A tyrosine on a loop of the magnesium and cobalt transport protein CorA, from Chitinophagaceae, offers a binder both an aromatic face and a hydrogen-bonding hydroxyl. The binder here is a nanobody, and the target sequence may represent just one domain of CorA. None of these binders has been made or assayed; all structures and effects on binding are computed.

Target: MFEKNDKRRLYWLIDQYFSKQINGWTFCNEYYYSYSLEIKSDDLTDIEQSAFSELDKISSRYTDVEEDLIKYPGTYYNEEQLKQKILETKEKLQEQRRV

Starting nanobody: QVQLQESGGGLVQAGDSLRLSCTTSGSTFNINTRGWFRQAPGEEREFGASITADGRTDYADSVKGRFTISRDNAKNTVYLQMNSLKAEDTAVYYCAAGRGPFLISESRYDYWGQGTQVTVSS

In silico complex, binder last:
């Protein structure tokens, strides 16, 4: 739908995740392809840069393998931590619109 | 078809340094992350280090500060610089490639090299 270099793709991925159209693994990979590899920081507002960079810290280290969390405590994140961070990102971006 | 080939293994003394190389050939479309794993005799293969397409790195605690992963995208090559080697570092070292940013589980790496032996004597 959106090209990987279009910042609207990040918003669309968040919507796809909460509508359960994609799982956490797919979200994190597709988010990485856009946010980290294709989107230029100049195309983001300051609030977008802050929110998406915080999300990247979690999504880039997501694992669905429970043993990774045990072997490497505090380094990788599970689905509940991912979901919570995506929600915080969505709320932070909505607050930008109210100002 | 993606092929990975490690090189640079060998026998060294404790305290020495060694640099491993891993060259990728074939189609690498959407294969963004490279990793190094190692397997000591009688043990499970374990994560050592990884590097993302945009250059971010991750290390197992046992090698952090002593090993450095790097990549040269123009040569399709990833390196593992191993400093202050210990007998415990003796293992077969495997290069691996997969999709996504940080990958720690072997099951997330789709392509594997054949391995190169590193032996550290005292």
């Amino acid at each position: 739908m959106f090209e990987k270099n279009d910042k609207r793709r990040l918003y669309w991925l968040i919507d796809q995740y909460f509508s359960k159209q994609i799982n956490g693994w797919t979200f994190c990979n597709e988010y990485y392809y856009s946010y980290s590899l294709e989107i230029k920081s100049d195309d983001l507002t300051d609030i977008e840069q802050s929110a998406f960079s915080e999300l990247d810290k979690i999504s880039s280290r997501y694992t669905d393998v429970e043993e990774d969390l045990i072997k490497y405590p505090g380094t990788y994140y599970n689905e509940e931590q991912l979901k919570q961070k995506i929600l915080e990102t969505k709320e932070k971006l909505q607050e930008q619109r109210r100002v | 078809q993606v092929q990975l080939q490690e090189s640079g293994g060998g026998l060294v003394q404790a305290g020495d340094s060694l640099r491993l190389s891993c060259t990728t050939s074939g189609s690498t479309f959407n294969i963004n992350t490279r990793g190094w794993f190692r397997q000591a005799p009688g043990e499970e293969r374990e994560f050592g280090a990884s590097i993302t397409a945009d250059g971010r790195t991750d290390y197992a605690d046992s090698v952090k500060g002593r090993f450095t992963i790097s990549r040269d995208n123009a040569k399709n090559t990833v390196y593992l610089q191993m400093n202050s080697l210990k007998a415990e570092d003796t293992a077969v070292y495997y290069c691996a490639a997969g999709r996504g940013p940080f990958l720690i589980s072997e099951s997330r790496y789709d392509y594997w090299g054949q391995g190169t032996q590193v032996t550290v004597s005292s």

Numbering is sequential along each chain, with no antibody scheme applied. That tyrosine is target Tyr76, which lies near Tyr72, while helices supply Trp25, Tyr32, Tyr33 and several charged residues. The nanobody approaches mainly through its CDR2 and CDR3 loops. Each design is built on and compared with the template, the best sequence so far, and every mutation is in the binder.

## Design 1: positions 53 and 108

With p.Ala53Trp and p.Arg108Val, predicted affinity is much lower. In the template, the backbone of CDR2 Ala53 hydrogen-bonds to target Tyr32, and CDR3 Arg108 rests on target Trp25 while forming a salt bridge with Asp64. The variant has no reliable pose. Tryptophan may crowd the helix, and valine lacks arginine's reach and charge.

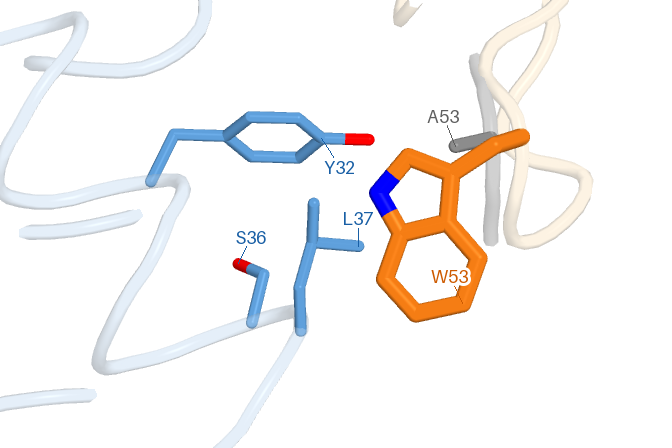
Mutation p.Ala53Trp laid onto the template's pose near target Tyr32, Ser36 and Leu37, with the old side chain gray, the new one orange and target residues blue. Throughout, dashed lines are the polar contacts of just the one model drawn; some don't hold up in repeat predictions, and the text doesn't count them.

## Design 2: positions 55 and 104

The pair p.Gly55Asp and p.Ile104Arg leaves predicted affinity about the same. Position 55 makes no lasting contact either way. CDR3 Ile104 lies against target Asp68, Tyr72 and Tyr76; arginine keeps the tyrosines and adds a backbone hydrogen bond to Tyr76, but approaches the like charge of target Arg61. Gain and cost may cancel.

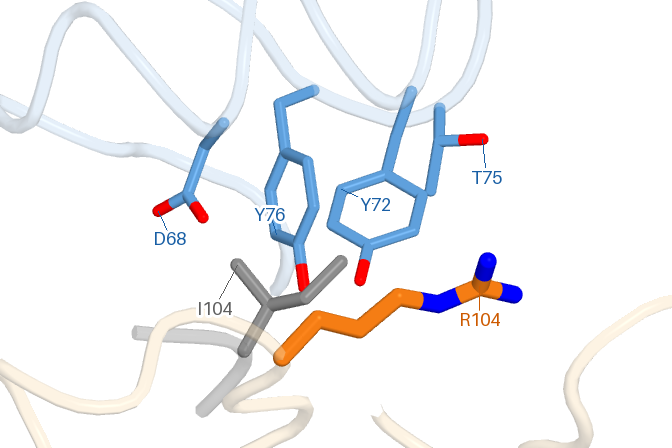
Mutation p.Ile104Arg beside target Asp68, Tyr72, Thr75 and Tyr76.

## Design 3: positions 101 and 102

Combining p.Pro101Phe and p.Phe102Ile gives a design that ranks level with the template. In CDR3, Pro101 touches target Tyr32 and Ser60, whereas phenylalanine spreads across Trp25, Cys28, Asn29, Ser60 and Tyr62. Ile102, however, only grazes target Tyr76, giving up Phe102's contact with Arg61 and backbone hydrogen bond to Ser60. Contact seems to be redistributed without net benefit.

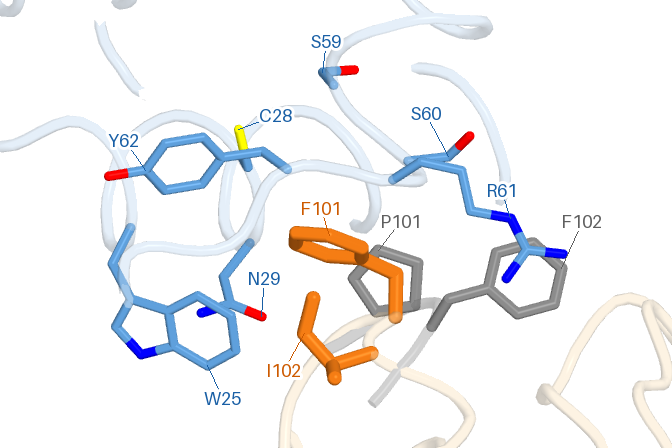
Mutations p.Pro101Phe and p.Phe102Ile with target Trp25, Cys28, Asn29, Ser60, Arg61 and Tyr62.

## Design 4: positions 53 and 103

No real change in affinity is expected from p.Ala53Ile with p.Leu103Trp. Ile53 trades the backbone hydrogen bond to target Tyr32 for nonpolar contact with Leu37, and CDR3 position 103 moves from target Trp25 to Asn29. Both positions appear to have room for a larger side chain.

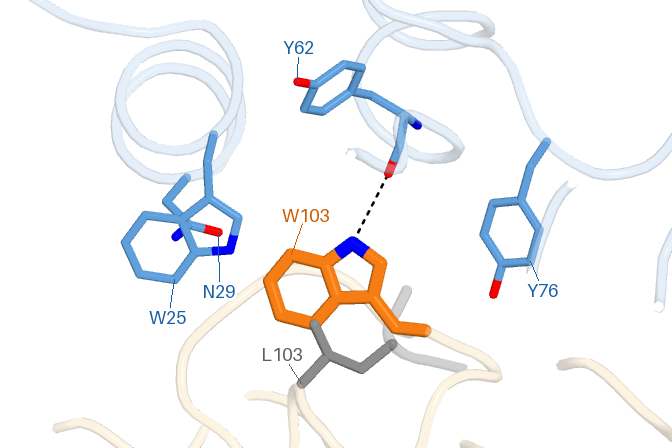
Mutation p.Leu103Trp near target Trp25, Asn29, Tyr62 and Tyr76.

## Design 5: positions 54 and 58

The CDR2 mutations p.Asp54Thr and p.Asp58Ile are expected to reduce affinity sharply. Asp54 normally hydrogen-bonds to target Tyr32 and touches Leu37, while Asp58 pairs with target Arg61 and hydrogen-bonds to Tyr76. The variant cannot be placed with confidence. Removing both carboxylates probably strips away polar anchors, though their separate shares are unknown.

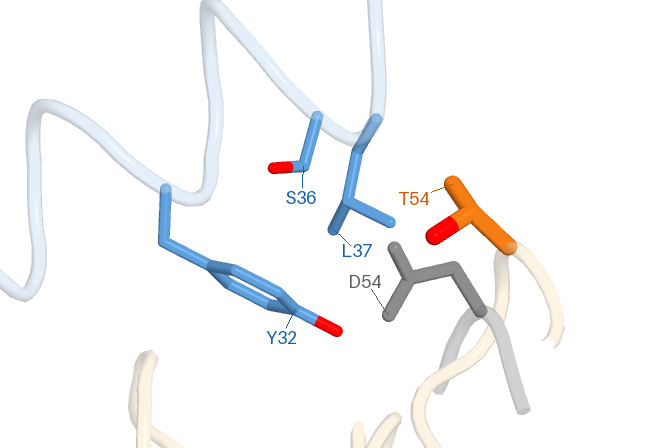
Mutation p.Asp54Thr beside target Tyr32, Ser36 and Leu37.

## Design 6: positions 58 and 101

The design carrying p.Asp58Arg and p.Pro101Leu ranks worse. Its pose is uncertain, but the template suggests a reason: reversing the charge at 58 would turn the salt bridge with target Arg61 into repulsion. The effect of leucine, replacing proline against target Tyr32 and Ser60, cannot be read separately.

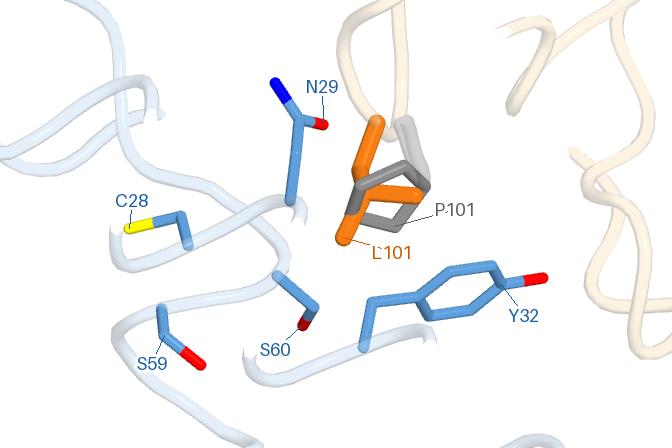
Mutation p.Pro101Leu near target Asn29, Tyr32 and Ser60.

## Design 7: positions 103 and 105

Predicted affinity is lower with p.Leu103Phe and p.Ser105Asn. Phenylalanine preserves leucine's contact with target Trp25. Asn105 still touches target Asp68 but lacks the hydrogen bond made by serine, whose short hydroxyl may suit that spacing better. Framework Phe47 also leaves target Tyr72, but it does so in designs 2 to 4 without a net penalty.

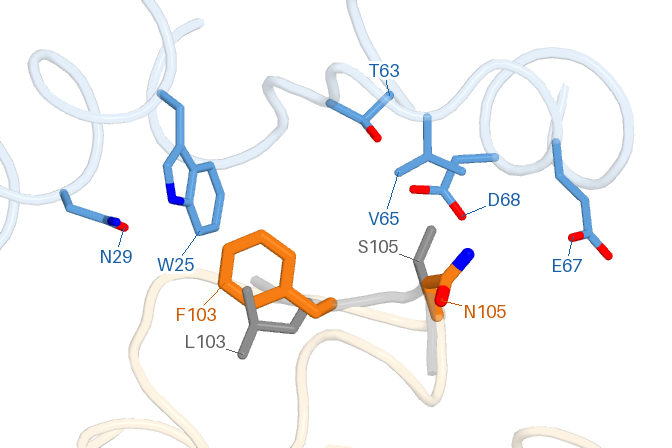
Mutations p.Ser105Asn and p.Leu103Phe with target Trp25, Asn29, Glu67 and Asp68.

## Design 8: positions 101 and 105

Together, p.Pro101Gln and p.Ser105Lys are expected to reduce affinity. No dependable pose emerges. Lysine complements the charge of target Asp68 but may be too long to replace serine's hydrogen bond, and glutamine puts a polar amide where proline meets target Tyr32. Either could be responsible.

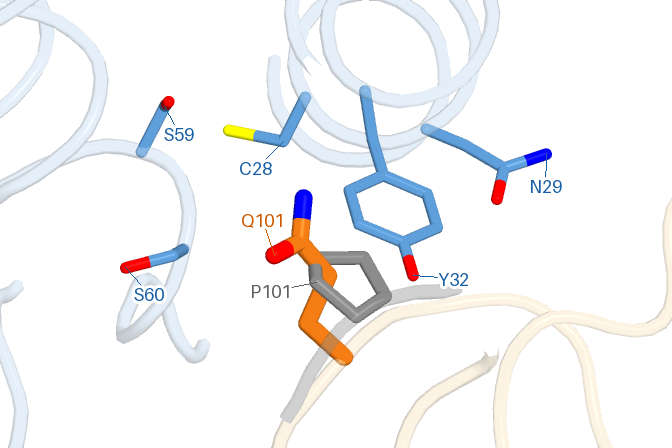
Mutation p.Pro101Gln near target Asn29, Tyr32 and Ser60.

## Design 9: positions 54 and 99

With p.Asp54Glu and p.Arg99Met, the design ranks far worse. Its placement is unresolved. In the template, CDR3 Arg99 only brushes target Tyr33, whereas Asp54 hydrogen-bonds to target Tyr32. Glutamate retains the charge but adds a methylene, so length may matter at 54, although arginine could also be supporting its own loop.

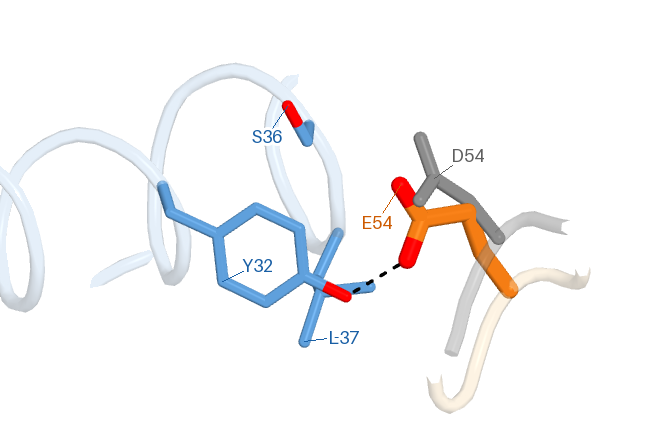
Mutation p.Asp54Glu beside target Tyr32, Ser36 and Leu37.

## Design 10: positions 32 and 104

The mutations p.Asn32Phe and p.Ile104Phe are expected to enhance affinity. CDR1 Asn32 skims target Tyr32, Tyr33 and Leu37, and its replacement holds no persistent contact. Phe104 leaves target Asp68 but lies against Tyr72, Thr75 and Tyr76, with backbone hydrogen bonds to both tyrosines. An aromatic ring plausibly suits this patch, though neither mutation is tested alone. This design becomes the template.

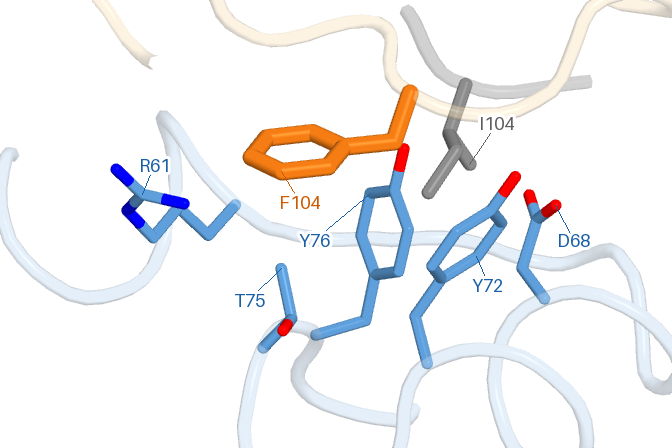
Mutation p.Ile104Phe among target Asp68, Tyr72, Thr75 and Tyr76.

## Design 11: positions 102 and 104

Predicted affinity falls with p.Phe102Gly and p.Phe104Tyr. Glycine gives up contact with target Ser60 and Arg61, including the backbone hydrogen bond, and may loosen CDR3. Tyr104 keeps the ring's neighbors and reaches target Arg61, but loses the backbone hydrogen bond to Tyr72. Both mutations may contribute.

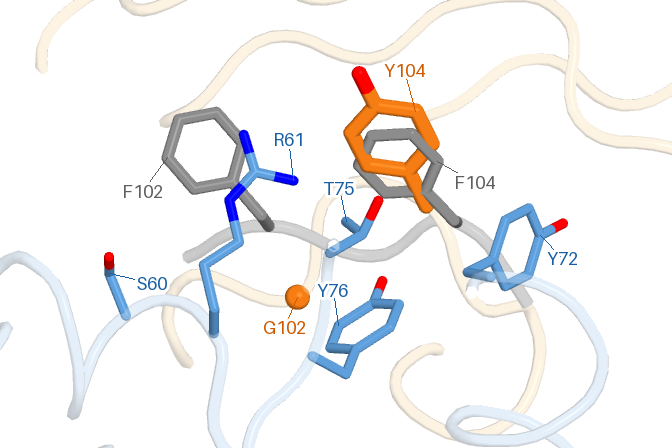
Mutations p.Phe104Tyr and p.Phe102Gly with target Ser60, Arg61, Tyr72 and Tyr76.

## Design 12: positions 54 and 104

The combination of p.Asp54Ser and p.Phe104Thr ranks far worse. No credible complex is obtained. Serine may be unable to reproduce aspartate's hydrogen bond to target Tyr32, and threonine offers little surface to target Tyr72 and Tyr76, so both ends of the interface probably suffer.

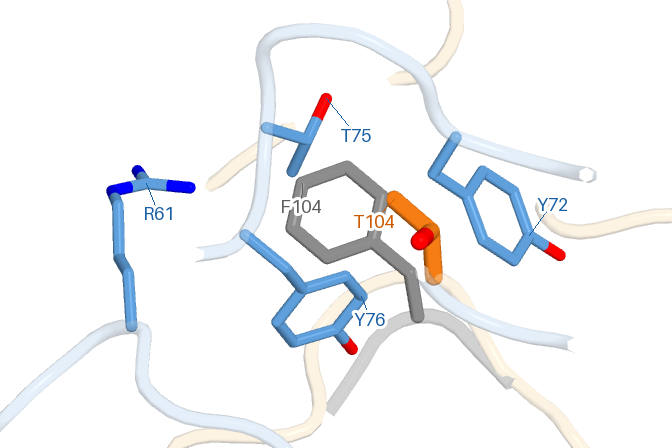
Mutation p.Phe104Thr laid onto the template's pose near target Tyr72, Thr75 and Tyr76.

## Design 13: positions 29 and 104

With p.Phe29Ser and p.Phe104Ile, predicted affinity is higher. CDR1 position 29 goes from no lasting contact to a glancing one with target Tyr33. Ile104 retains target Tyr72 and Tyr76 but loses Thr75 and the backbone hydrogen bonds, and binder Phe102 loses its bond to target Ser60. Meanwhile, binder Phe32 settles onto target Tyr32, Tyr33 and Leu37. Serine may let CDR1 rearrange, outweighing the losses. This design is the new template.

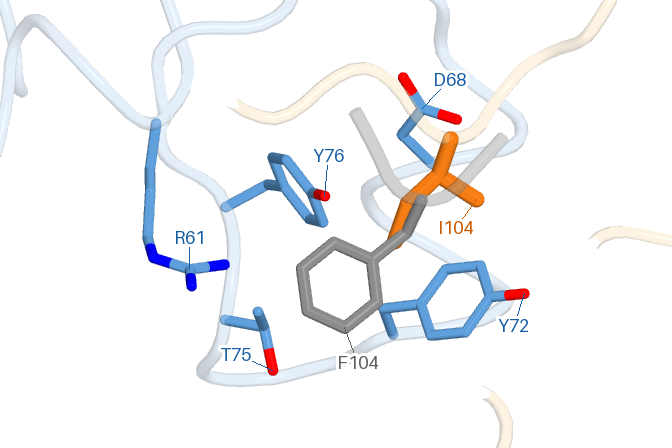
Mutation p.Phe104Ile among target Tyr72, Thr75 and Tyr76.

## Design 14: positions 32, 104 and 107

The set p.Phe32Ile, p.Ile104Phe and p.Ser107Ala ranks worse. Ile32 keeps target Tyr32 and Tyr33 but no longer reaches Asn29 or Leu37. Phe104 regains a backbone hydrogen bond to target Tyr76 as binder Asp58 loses its own bond to that residue, and Ala107 drops a faint contact with target Val65. Reduced coverage at 32 is a plausible cause.

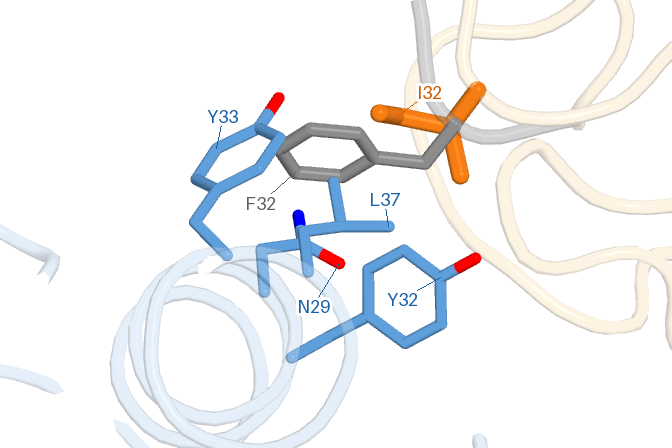
Mutation p.Phe32Ile facing target Asn29, Tyr32, Tyr33 and Leu37.

## Design 15: positions 101, 102 and 104

Together, p.Pro101Leu, p.Phe102Ser and p.Ile104Phe are expected to enhance affinity greatly. Leu101 keeps target Tyr32 and Ser60 and adds a backbone hydrogen bond to Asn29; unlike proline, it has an amide hydrogen and allows more backbone freedom. Ser102 relinquishes phenylalanine's hold on target Ser60, Arg61 and Tyr76, while Phe104 adds Thr75 and a backbone bond to Tyr76.

Elsewhere, binder Leu103 shifts from target Trp25 to Arg61 and Tyr76, and binder Arg56 and Arg99 gain hydrogen bonds to target Ser60 and Tyr33, respectively. CDR3 appears to reseat as a unit, so no single mutation earns the credit. All three pass into the template.

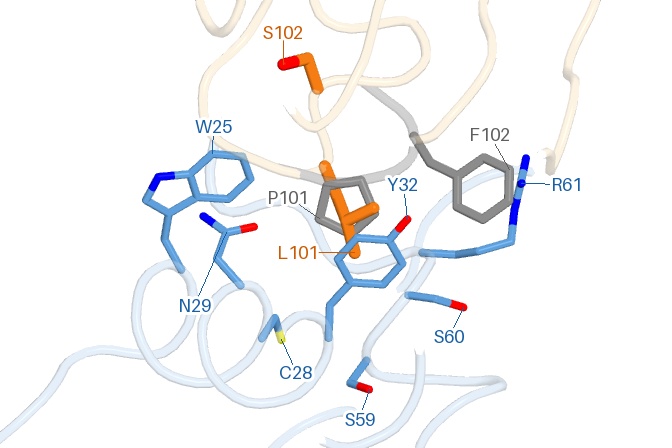
Mutations p.Pro101Leu and p.Phe102Ser with target Trp25, Asn29, Tyr32, Ser60 and Arg61.

## Design 16: positions 103 and 107

Predicted affinity is lower with p.Leu103Gly and p.Ser107Arg. Glycine abandons leucine's contact with target Arg61 and scarcely reaches Tyr76, and binder Arg56 and Ser105 lose hydrogen bonds to target Ser60 and Tyr76, respectively. Arg107 exchanges a light touch on target Val65 for a salt bridge with Glu67, which apparently cannot repay the lost packing.

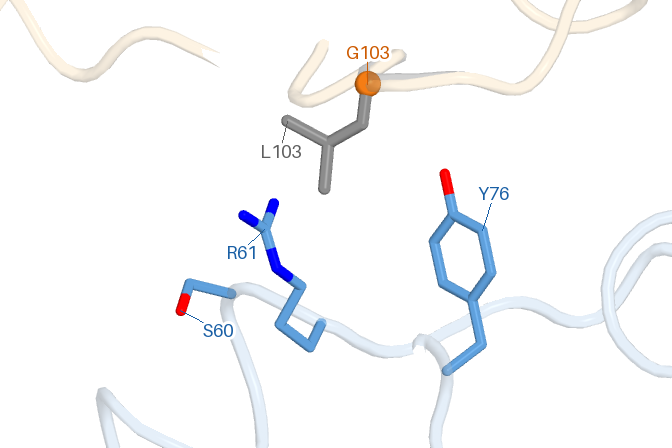
Mutation p.Leu103Gly near target Ser60, Arg61 and Tyr76.

## Design 17: positions 32 and 108

The pair p.Phe32Asp and p.Arg108Ser is expected to reduce affinity severely. Asp32 hydrogen-bonds to target Tyr33 but leaves Tyr32 and Leu37, and Ser108 reaches neither target Trp25 nor Asp64. Backbone hydrogen bonds from binder Asp54 and Arg99 also disappear, although Gly100 gains one to target Tyr33. Small polar groups seem poor substitutes for side chains that cover aromatic surface.

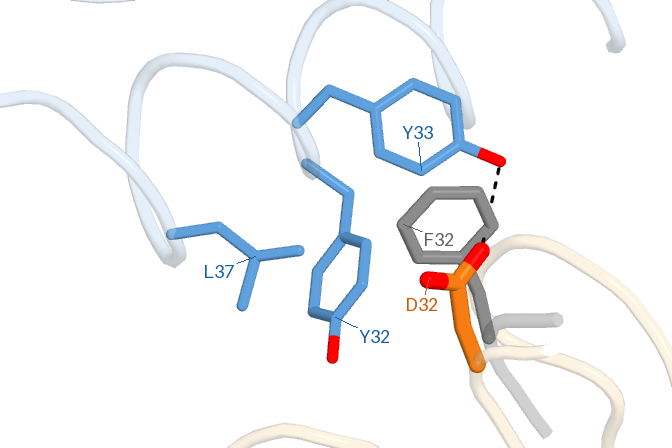
Mutation p.Phe32Asp facing target Tyr32, Tyr33 and Leu37.

## Design 18: positions 32, 101 and 104

With p.Phe32Asn, p.Leu101Pro and p.Phe104Arg, the design ranks far worse. Its pose is undetermined. The mutations remove the rings facing target Tyr32 and Tyr76 and probably the backbone bond to target Asn29. The same three residues coexist in design 2, but there Phe102 is present, so their value may depend on the surrounding loop.

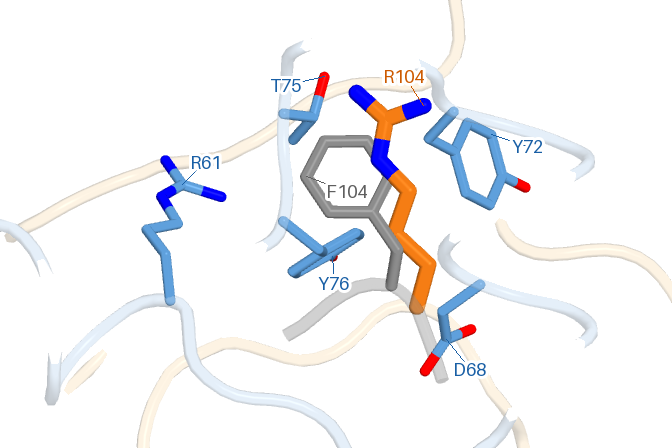
Mutation p.Phe104Arg near target Arg61, Asp68, Tyr72 and Tyr76.

## Design 19: positions 32 and 108

Predicted affinity is much lower with p.Phe32Glu and p.Arg108Ile. The complex cannot be modelled reliably. Glutamate would bring charge to the largely nonpolar patch of target Tyr32, Tyr33 and Leu37. Isoleucine might still touch target Trp25, but cannot replace the salt bridge with Asp64.

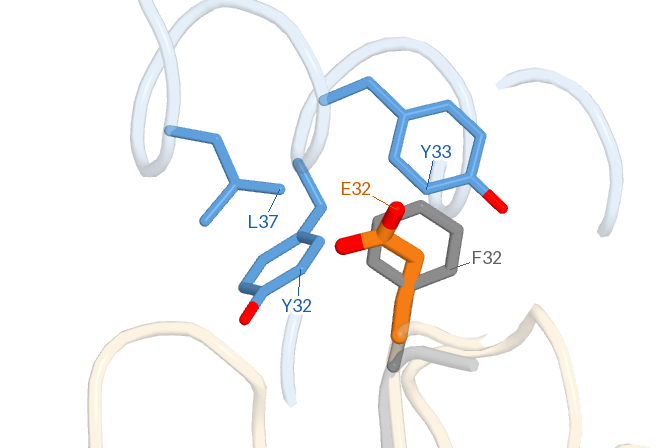
Mutation p.Phe32Glu facing target Tyr32, Tyr33 and Leu37.

## What the target asks of a binder

Design 15 is the best overall, with a confidently modelled interface and much higher predicted affinity than the start. It carries p.Phe29Ser, p.Asn32Phe, p.Pro101Leu, p.Phe102Ser and p.Ile104Phe.

Final nanobody: QVQLQESGGGLVQAGDSLRLSCTTSGSTSNIFTRGWFRQAPGEEREFGASITADGRTDYADSVKGRFTISRDNAKNTVYLQMNSLKAEDTAVYYCAAGRGLSLFSESRYDYWGQGTQVTVSS

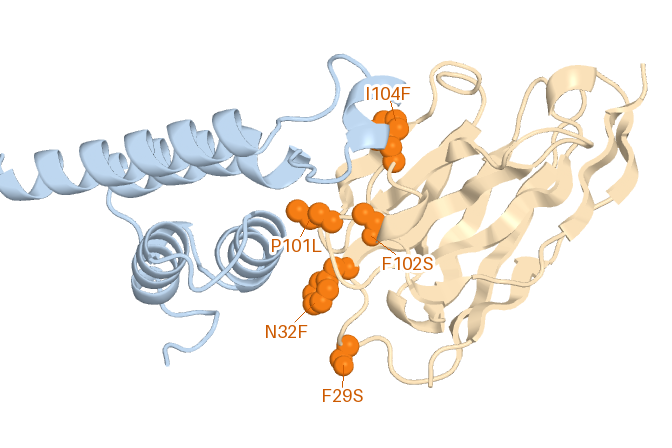
The whole final complex, with the target pale blue, the binder pale orange and side chains that differ from the start as orange spheres.

The predictions favor hydrophobic cover for the target's tyrosines. Binder Phe32, alongside Ser29, spans target Tyr32, Tyr33 and Leu37. Position 104 needs bulk against target Tyr72 and Tyr76, with phenylalanine or isoleucine serving according to context. Leu101 and Leu103, with a small serine between them, complete the CDR3 surface.

They also favor keeping the original polar pairs: binder Asp54 with target Tyr32, Asp58 with target Arg61, Ser105 with target Asp68, and Arg108 with target Asp64 and Trp25. Binder Arg56, never varied, bridges to target Asp56.

Because mutations always come in groups, the cautions are inferences. The predictions discourage replacing Asp54, even with glutamate, or removing the charge at 58 or 108. They likewise disfavor acidic residues at 32, glycine at 102 or 103, longer side chains at 105, and trading established packing for a peripheral salt bridge.